A tryptophan, set in a helix between a methionine and a phenylalanine, was the most distinctive residue of this site on a DUF2316 family protein from Gleimia hominis.

Target sequence: MSINAKQCDATAHELQNLCNKLTVSPAWIATKLGYANEQYLHEVLAIAPSVNPAEVWRVRDFLCAVAAKEGVRVPAFSVLKSSMRSTAKMWFGNWEVPAVD

The starting design was an 89-residue helical minibinder: SLEKAAKKIVEEARVFAASKGASEHVKVNKAVKKALEKLLKYREKYKNSKEGRKIVKKYLYRLEKVGIDWYDKHGMEDLKNIFLLAFHQ

Structure prediction before any mutation:
């Protein structure tokens, strides 16, 4: 087991909680992100080992954009902090966030 | 041997990181990332060997510790947390 398992569990819960607060459906979210199905979205939200961390950040940023449009308060992310985006891009490469509309 | 090569990769990253102060965290990140990429290539190359998988897993953990120790030494909790995602594989 990796030293980081607890950090990933906490982050996955933060993402799931945000997603659950939104009025848009997981099916809609997956479609906007270009995912073939909701199964892959759920794997990204859970930070499954097979998932590229760049996709985790992409989902995080998209959900935050949707939350802003819905007037939903975004949680204080313990790992995926906005200030760390540049560091994440250095580690995982760039990602493109689709428009909410 | 695989173990000798994996050990060298991790030790070179440890020595490099030890030579760098807090302001050089980008250089440390890049060095550890490069070491990780090398170990991941070995993970793929030896994926059908029980002994190979054991060795690569051992040195992946050791490399993760190099990074953790460096970030802890310099009080860089947020950078450490991003780093930990890279090793969640």
């Amino acid at each position: 087991m990796s030293i980081n398992a607890k950090q990933c569990d906490a982050t996955a819960h933060e993402l799931q909680n945000l997603c659950n607060k939104l009025t848009v459906s997981p099916a809609w979210i997956a479609t906007k992100l270009g995912y073939a199905n909701e199964q892959y979205l759920h794997e990204v939200l859970a930070i499954a080992p097979s998932v590229n961390p760049a996709e985790v950040w992409r989902v995080r940023d998209f959900l935050c954009a949707v939350a802003a449009k819905e007037g939903v308060r975004v949680p204080a992310f313990s790992v995926l902090k906005s200030s760390m985006r540049s560091t994440a891009k250095m580690w995982f490469g760039n990602w493109e966030v689709p428009a909410v509309d | 041997s695989l173990e000798k090569a994996a050990k060298k990769i991790v030790e070179e990253a440890r020595v490099f990181a030890a030579s760098k102060g807090a302001s050089e965290h980008v250089k440390v990140n890049k060095a550890v990332k490069k070491a990780l990429e090398k170990l991941l290539k070995y993970r793929e190359k030896y994926k059908n060997s029980k002994e190979g998988r054991k060795i690569v897993k051992k040195y992946l953990y050791r490399l993760e510790k190099v990074g953790i120790d460096w970030y802890d030494k310099h009080g860089m909790e947020d950078l450490k947390n991003i780093f930990l995602l890279a090793f969640h594989q």

All structures and outcomes described here were predicted by a model, and none came from an experiment.

That tryptophan, target W91, lay against N29, V32 and K33 of the binder's second helix and F83 and A86 of its fourth. Binder I82 nestled among target W57, V79, M84, T87, A88 and F92, while E64 and I68 in the binder's third helix reached target I3. Each mutant was built from, and compared with, the best design so far, called the reference.

The mutant K41A scored about level with the starting design, which remained the reference. Neither lysine nor alanine at this second-helix position made a lasting contact with the target, so the shorter side chain had little to lose or gain at the interface.

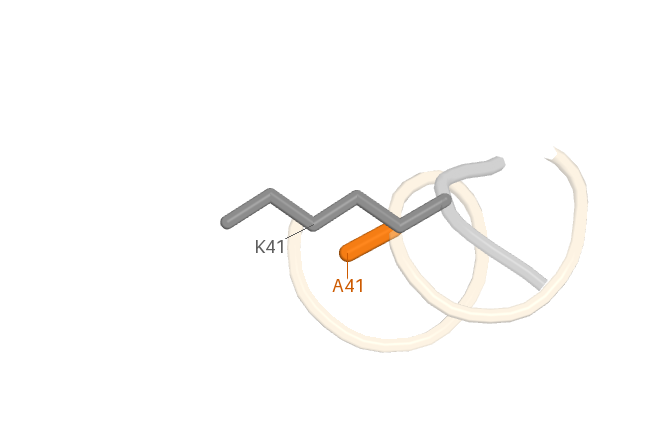
K41A is shown with the old side chain in gray and the new in orange; target residues, blue in close-ups, are too distant to appear here. Here and below, any dashes link polar atoms that lie close in one sampled model; some don't hold up in repeat predictions, and the text doesn't count them.

E64F/F83I/L85I was predicted to destabilize the complex severely. Binder E64 had hydrogen-bonded to target S2 and touched I3, whereas F64 lay against target W91. In the fourth helix, I83 still met W91, but I85 exchanged target F92 for C8 and I47 while keeping V79. Binder K33 also lost its hold on target M90 and W91. The interface appeared to have rearranged, and no single mutation could be blamed.

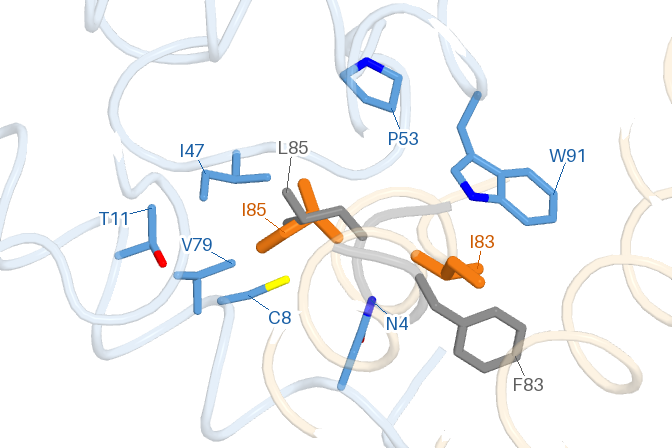
L85I and F83I are shown with target residues including C8, I47, V79 and W91.

N29L, in the second helix, scored below the reference. Asparagine had touched target M90 and W91, but leucine kept only W91, and binder V26 met M90 instead. Hydrogen bonds from binder K33 to the target M90 backbone and from the binder L84 backbone to target N4 disappeared. These losses may have outweighed any benefit of a more hydrophobic neighbor for the tryptophan.

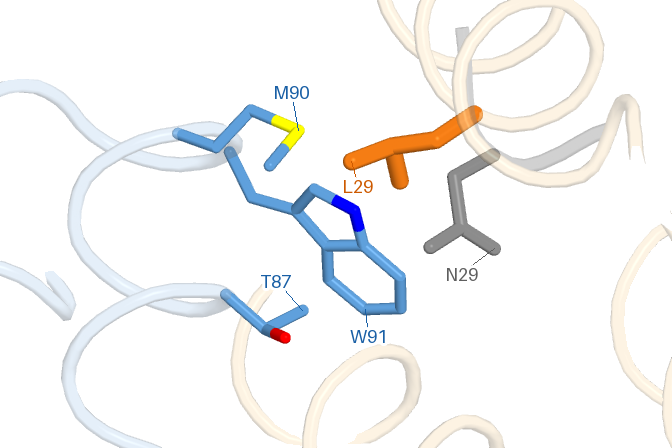
N29L is shown beside target T87, M90 and W91.

K33V/Y61L/L84Q was computed to be highly unfavorable. Binder K33 had engaged target M90 and W91, Y61 in the third helix had grazed target M1 and I3, and L84 had rested on target N4. Valine lacks lysine's hydrogen-bonding tip, which offered one explanation, but the mutant could not be placed reliably on the target and the effects could not be separated.

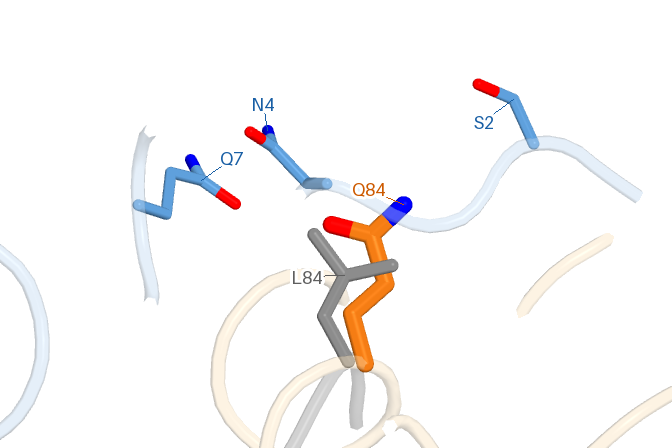
L84Q is shown near target S2, N4 and Q7.

E64M was predicted to stabilize the complex and became the new reference. Methionine gave up glutamate's hydrogen bond to target S2 and kept the contact with target I3. A flexible, nonpolar chain probably suited that isoleucine better than a carboxylate did. A hydrogen bond does not always repay the cost of drawing a charged group out of water.

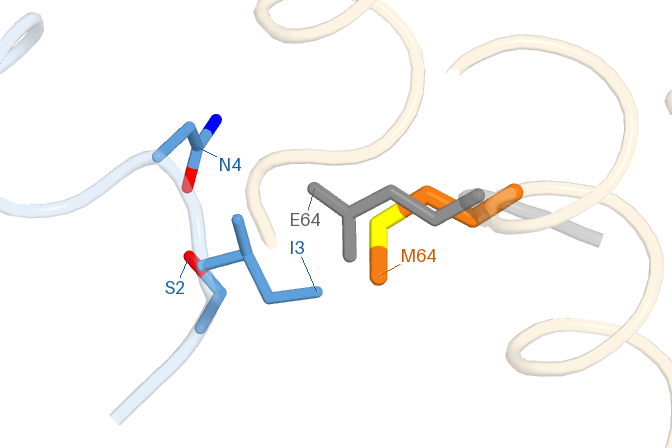
E64M is shown with target S2, I3 and N4.

Against this reference, K33G was computed to be unfavorable. Lysine had both lain along target W91 and hydrogen-bonded to the M90 backbone, while glycine only brushed W91. Binder N29 and K30 picked up contacts in that region, but binder I68, I82 and L85 lost theirs with target I3, A88 and F92, respectively. Glycine's flexibility may also have loosened the second helix.

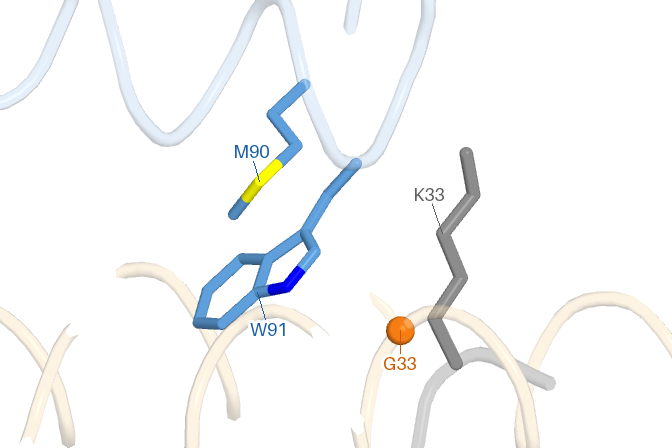
K33G is shown next to target M90 and W91.

D78F scored far below the reference. In the binder's fourth helix, aspartate had formed a salt bridge with target K81 and touched target M84. The mutant had no dependable placement on the target. Phenylalanine might have suited the methionine, but it could not supply a negative charge for the lysine, a likely reason for the drop.

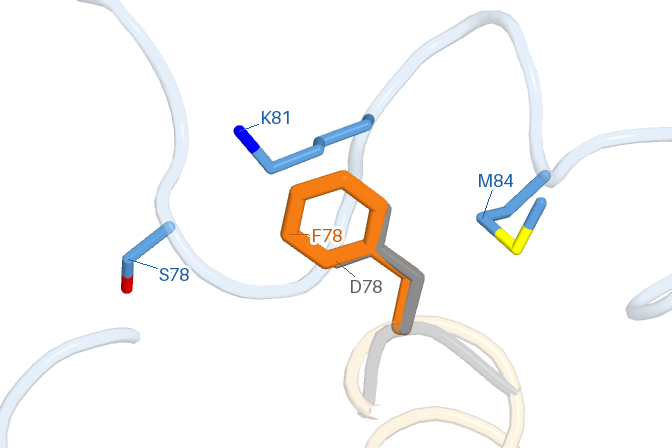
D78F is shown with target S78, K81 and M84.

D78W was predicted to destabilize the complex greatly. Again the salt bridge to target K81 was removed, and again the binder's position was uncertain. Both aromatic replacements suggested a need for a small acidic residue, although they could not distinguish lost charge from excess bulk.

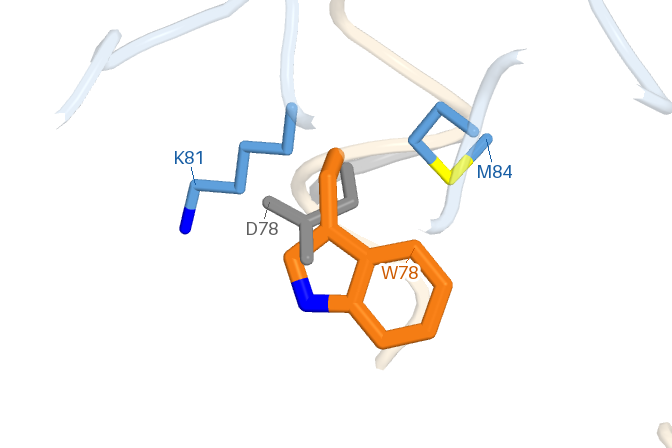
D78W is shown beside target K81 and M84.

D78H/L84A/A86I was computed to be very unfavorable, and it yielded no trustworthy arrangement of the two chains. It removed the acid facing target K81, trimmed the leucine against target N4, and enlarged the alanine against target W91. The result fitted the earlier mutations of binder D78, though either companion could have contributed.

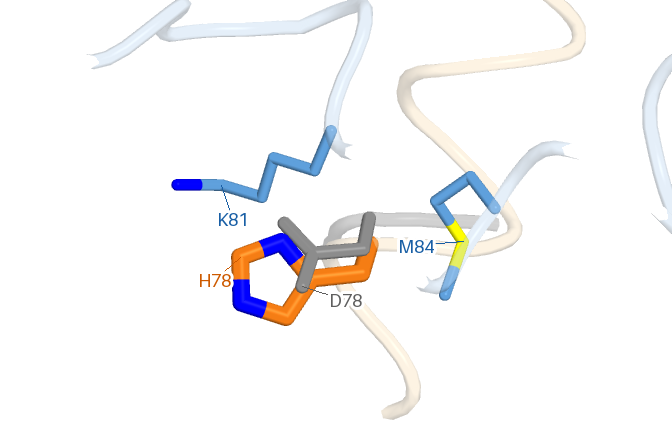
D78H is shown with target K81 and M84.

M64W/N81Q/A86I scored far below the reference. The original binder residues had met target I3, V79 and W91, respectively, and every replacement was larger. Crowding was therefore plausible, but the modelled complex was too uncertain to show it. A86I had now appeared in two poor mutants without being tested alone.

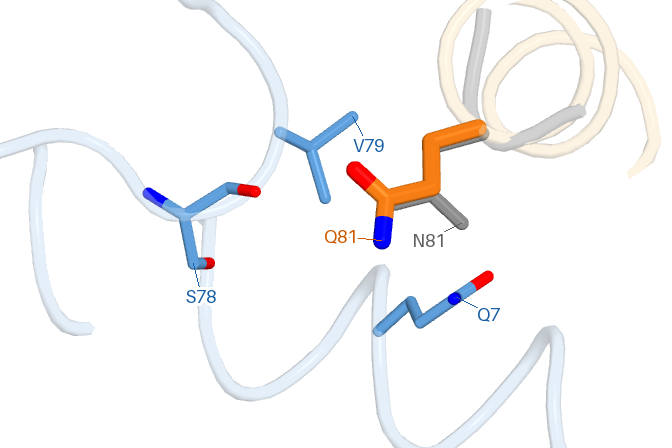
N81Q is shown near target Q7, S78 and V79.

L79F left the predicted stability essentially unchanged and was not kept. Leucine at this fourth-helix position had touched target T87, and phenylalanine reached target M84 as well. There was evidently room for a ring, but wider contact brought no clear advantage.

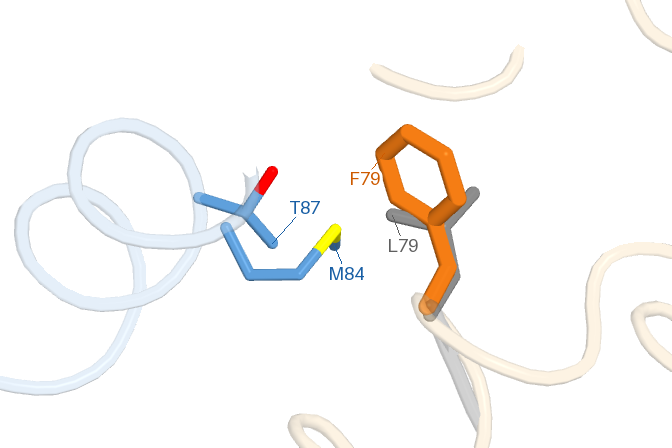
L79F is shown against target M84 and T87.

V32I/L85I/A86D was predicted to be strongly destabilizing. In the reference, binder V32 and A86 lay against target W91, and binder L85 against target P53 and F92. No reliable binding geometry emerged for the mutant. The aspartate was a natural suspect, since it put a charge where a methyl group had met an aromatic ring, but its effect was not isolated.

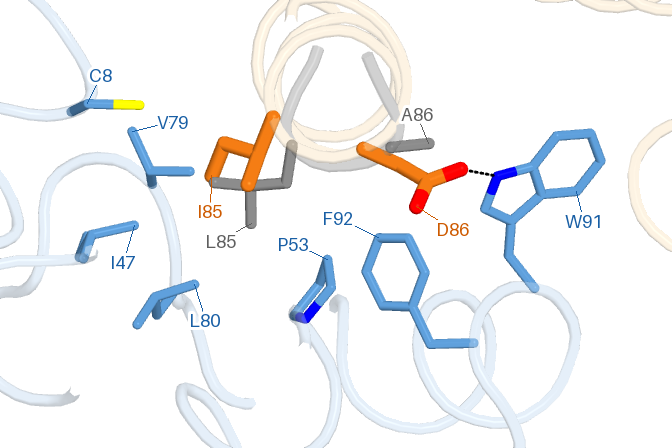
L85I and A86D are shown with target residues including P53, V79, W91 and F92.

I82M/F83M/L85R scored far below the reference. Binder I82 had filled the largely hydrophobic center of the site, with F83 on target W91 and L85 on target P53 and F92. The mutant's own contacts could not be established. Arginine's charge may have been costly in such nonpolar surroundings, or methionine may have fitted the center less well than branched isoleucine.

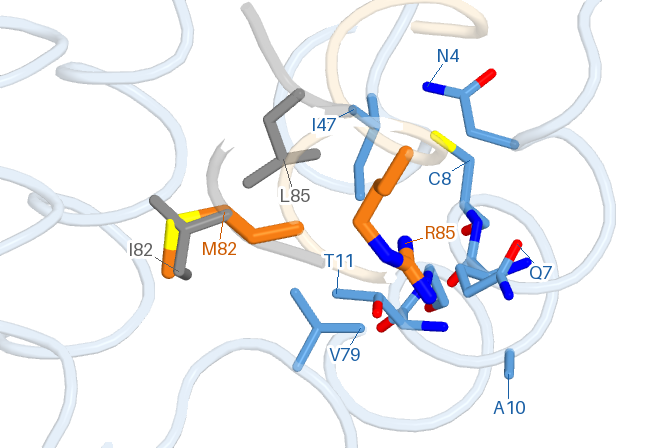
I82M and L85R are shown overlaid on the reference pose, with target residues including Q7, C8, I47 and V79.

V32I alone was computed to be about neutral and was not retained. Both valine and isoleucine touched target W91, so an extra carbon seemed to be tolerated. This made V32I an unlikely sole cause of the drop in V32I/L85I/A86D.

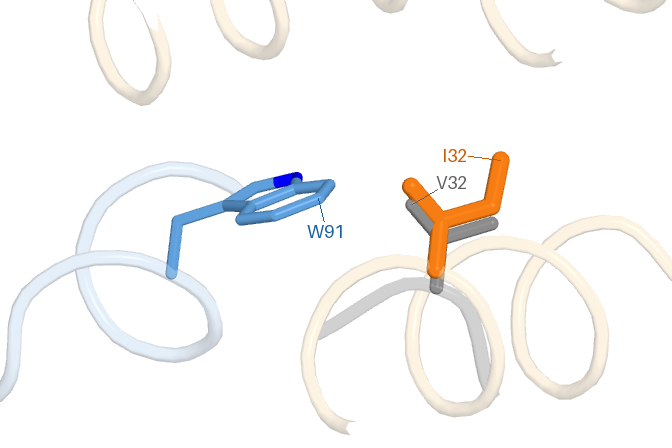
V32I is shown beside target W91.

L79E scored above the reference and was carried forward with E64M. Where leucine had simply rested against target T87, glutamate formed a hydrogen bond to it and also touched target M84. Binder N29 gained contact with target W91. Phenylalanine had reached M84 without benefit, so the gain more likely came from glutamate's charged, polar end, a suitable partner for threonine.

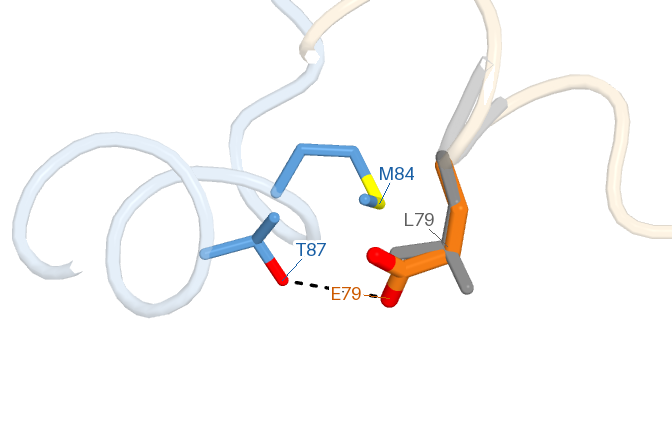
L79E is shown with target M84 and T87.

K33W/F83M/L84Y was predicted to destabilize the complex sharply. Binder W33 and M83 both still touched target W91, but the hydrogen bond from position 33 moved from the target backbone at M90 to that at W91. Binder Y84 abandoned leucine's interactions with target N4 for contacts with A5 and Q7. Meanwhile binder E79 lost its hydrogen bond, and I82 parted from target T87 and A88. The bulky aromatics may have shifted the binder away from the center of the site.

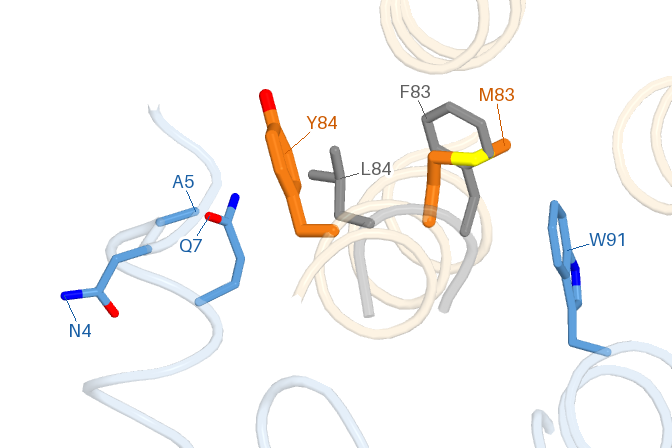
L84Y and F83M are shown with target N4, A5, Q7 and W91.

K33F/N81L/F87I was computed to be highly unfavorable. Binder K33 had hydrogen-bonded to the target M90 backbone, and binder N81, besides touching target V79, had bonded to target Q7 in this reference. Binder F87 had no persistent target contact. Nonpolar side chains could preserve neither bond, a possible explanation that the mutant's uncertain placement left unconfirmed.

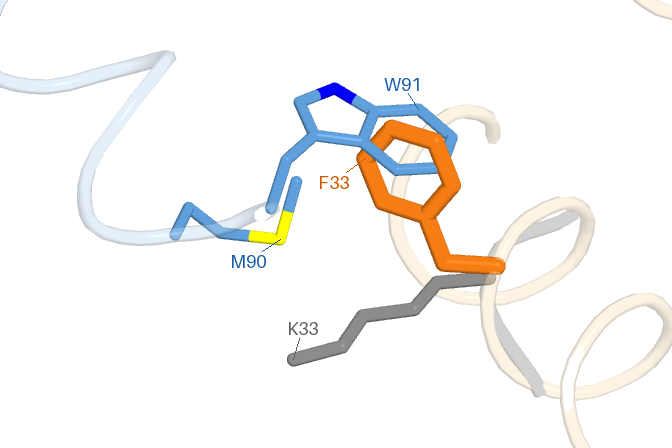
K33F is shown overlaid on the reference pose, beside target M90 and W91.

N29L/L40R/F83M was computed to be favorable, and all three mutations entered the reference. Binder L29 touched target M90 and W91 as asparagine had, and M83 took over phenylalanine's contact with W91. Position 40, in the second helix, had no steady contact before or after. Binder V26 gained target M90, while E79 lost its hydrogen bond to target T87. These contacts did not readily explain the improvement. N29L alone had been unfavorable in the starting design, so either its effect depended on its surroundings or its companions outweighed it.

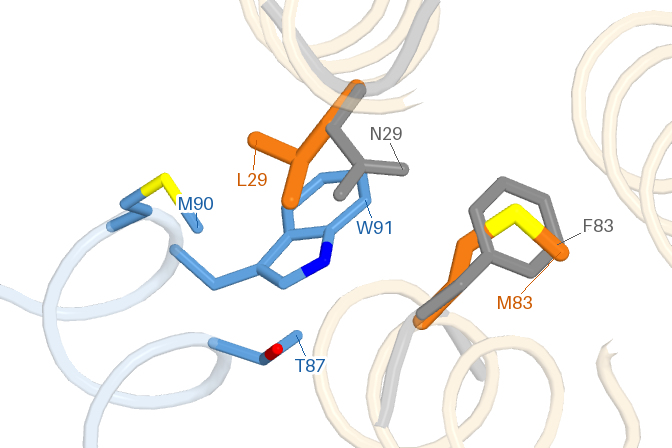
N29L and F83M are shown with target T87, M90 and W91.

L85I scored about the same as the reference and was not adopted. Leucine had touched target F92, and isoleucine additionally reached target C8, P53 and V79. Binder N81 gained contact with target Q7, but binder I82 lost target W57 and binder Q89 lost target P53. The gains and losses may simply have cancelled.

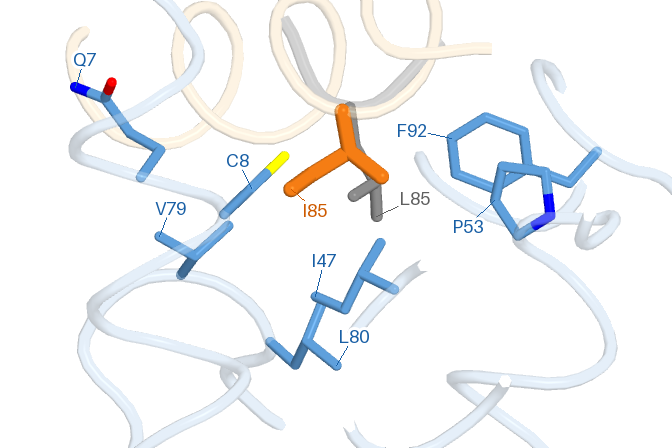
L85I is shown among target residues including C8, P53, V79 and F92.

The best design overall carried N29L/L40R/E64M/L79E/F83M. It scored far above the starting design, and its interface was predicted with confidence.

Final sequence: SLEKAAKKIVEEARVFAASKGASEHVKVLKAVKKALEKLRKYREKYKNSKEGRKIVKKYLYRLMKVGIDWYDKHGMEDEKNIMLLAFHQ

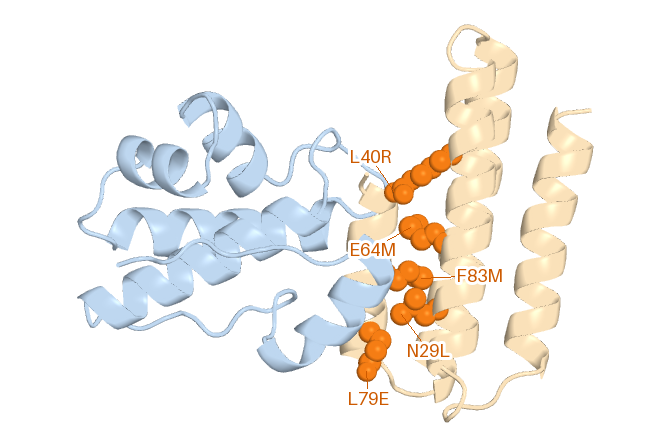
The final complex is shown with the target in pale blue, the binder in pale orange, and side chains that differ from the start as orange spheres.

Taken together, the predictions favored a closely fitted hydrophobic center with a few polar anchors. Binder I82 sat among target W57, V79, M84 and F92, supported by a nonpolar leucine or isoleucine at binder position 85. Target W91 was surrounded by binder L29, valine or isoleucine at 32, M83 and the small A86, although the evidence for positions 82, 83 and 86 came only from contacts and combined mutations. The favored anchors were binder K33, bonded to the target M90 backbone, and binder D78, paired with target K81. Binder L84 rested on target N4, and binder H88, never mutated, bonded to the target I47 backbone.

Around that center, the predictions preferred methionine to glutamate at binder position 64 and glutamate to leucine at 79, even though the final model showed neither a steady M64 contact nor the E79 hydrogen bond. They disfavored removing the lysine at 33 or placing an aromatic residue at 78, as well as combinations that put charge at 85 or 86, extra bulk at 86, or large rings at 33, 64 or 84.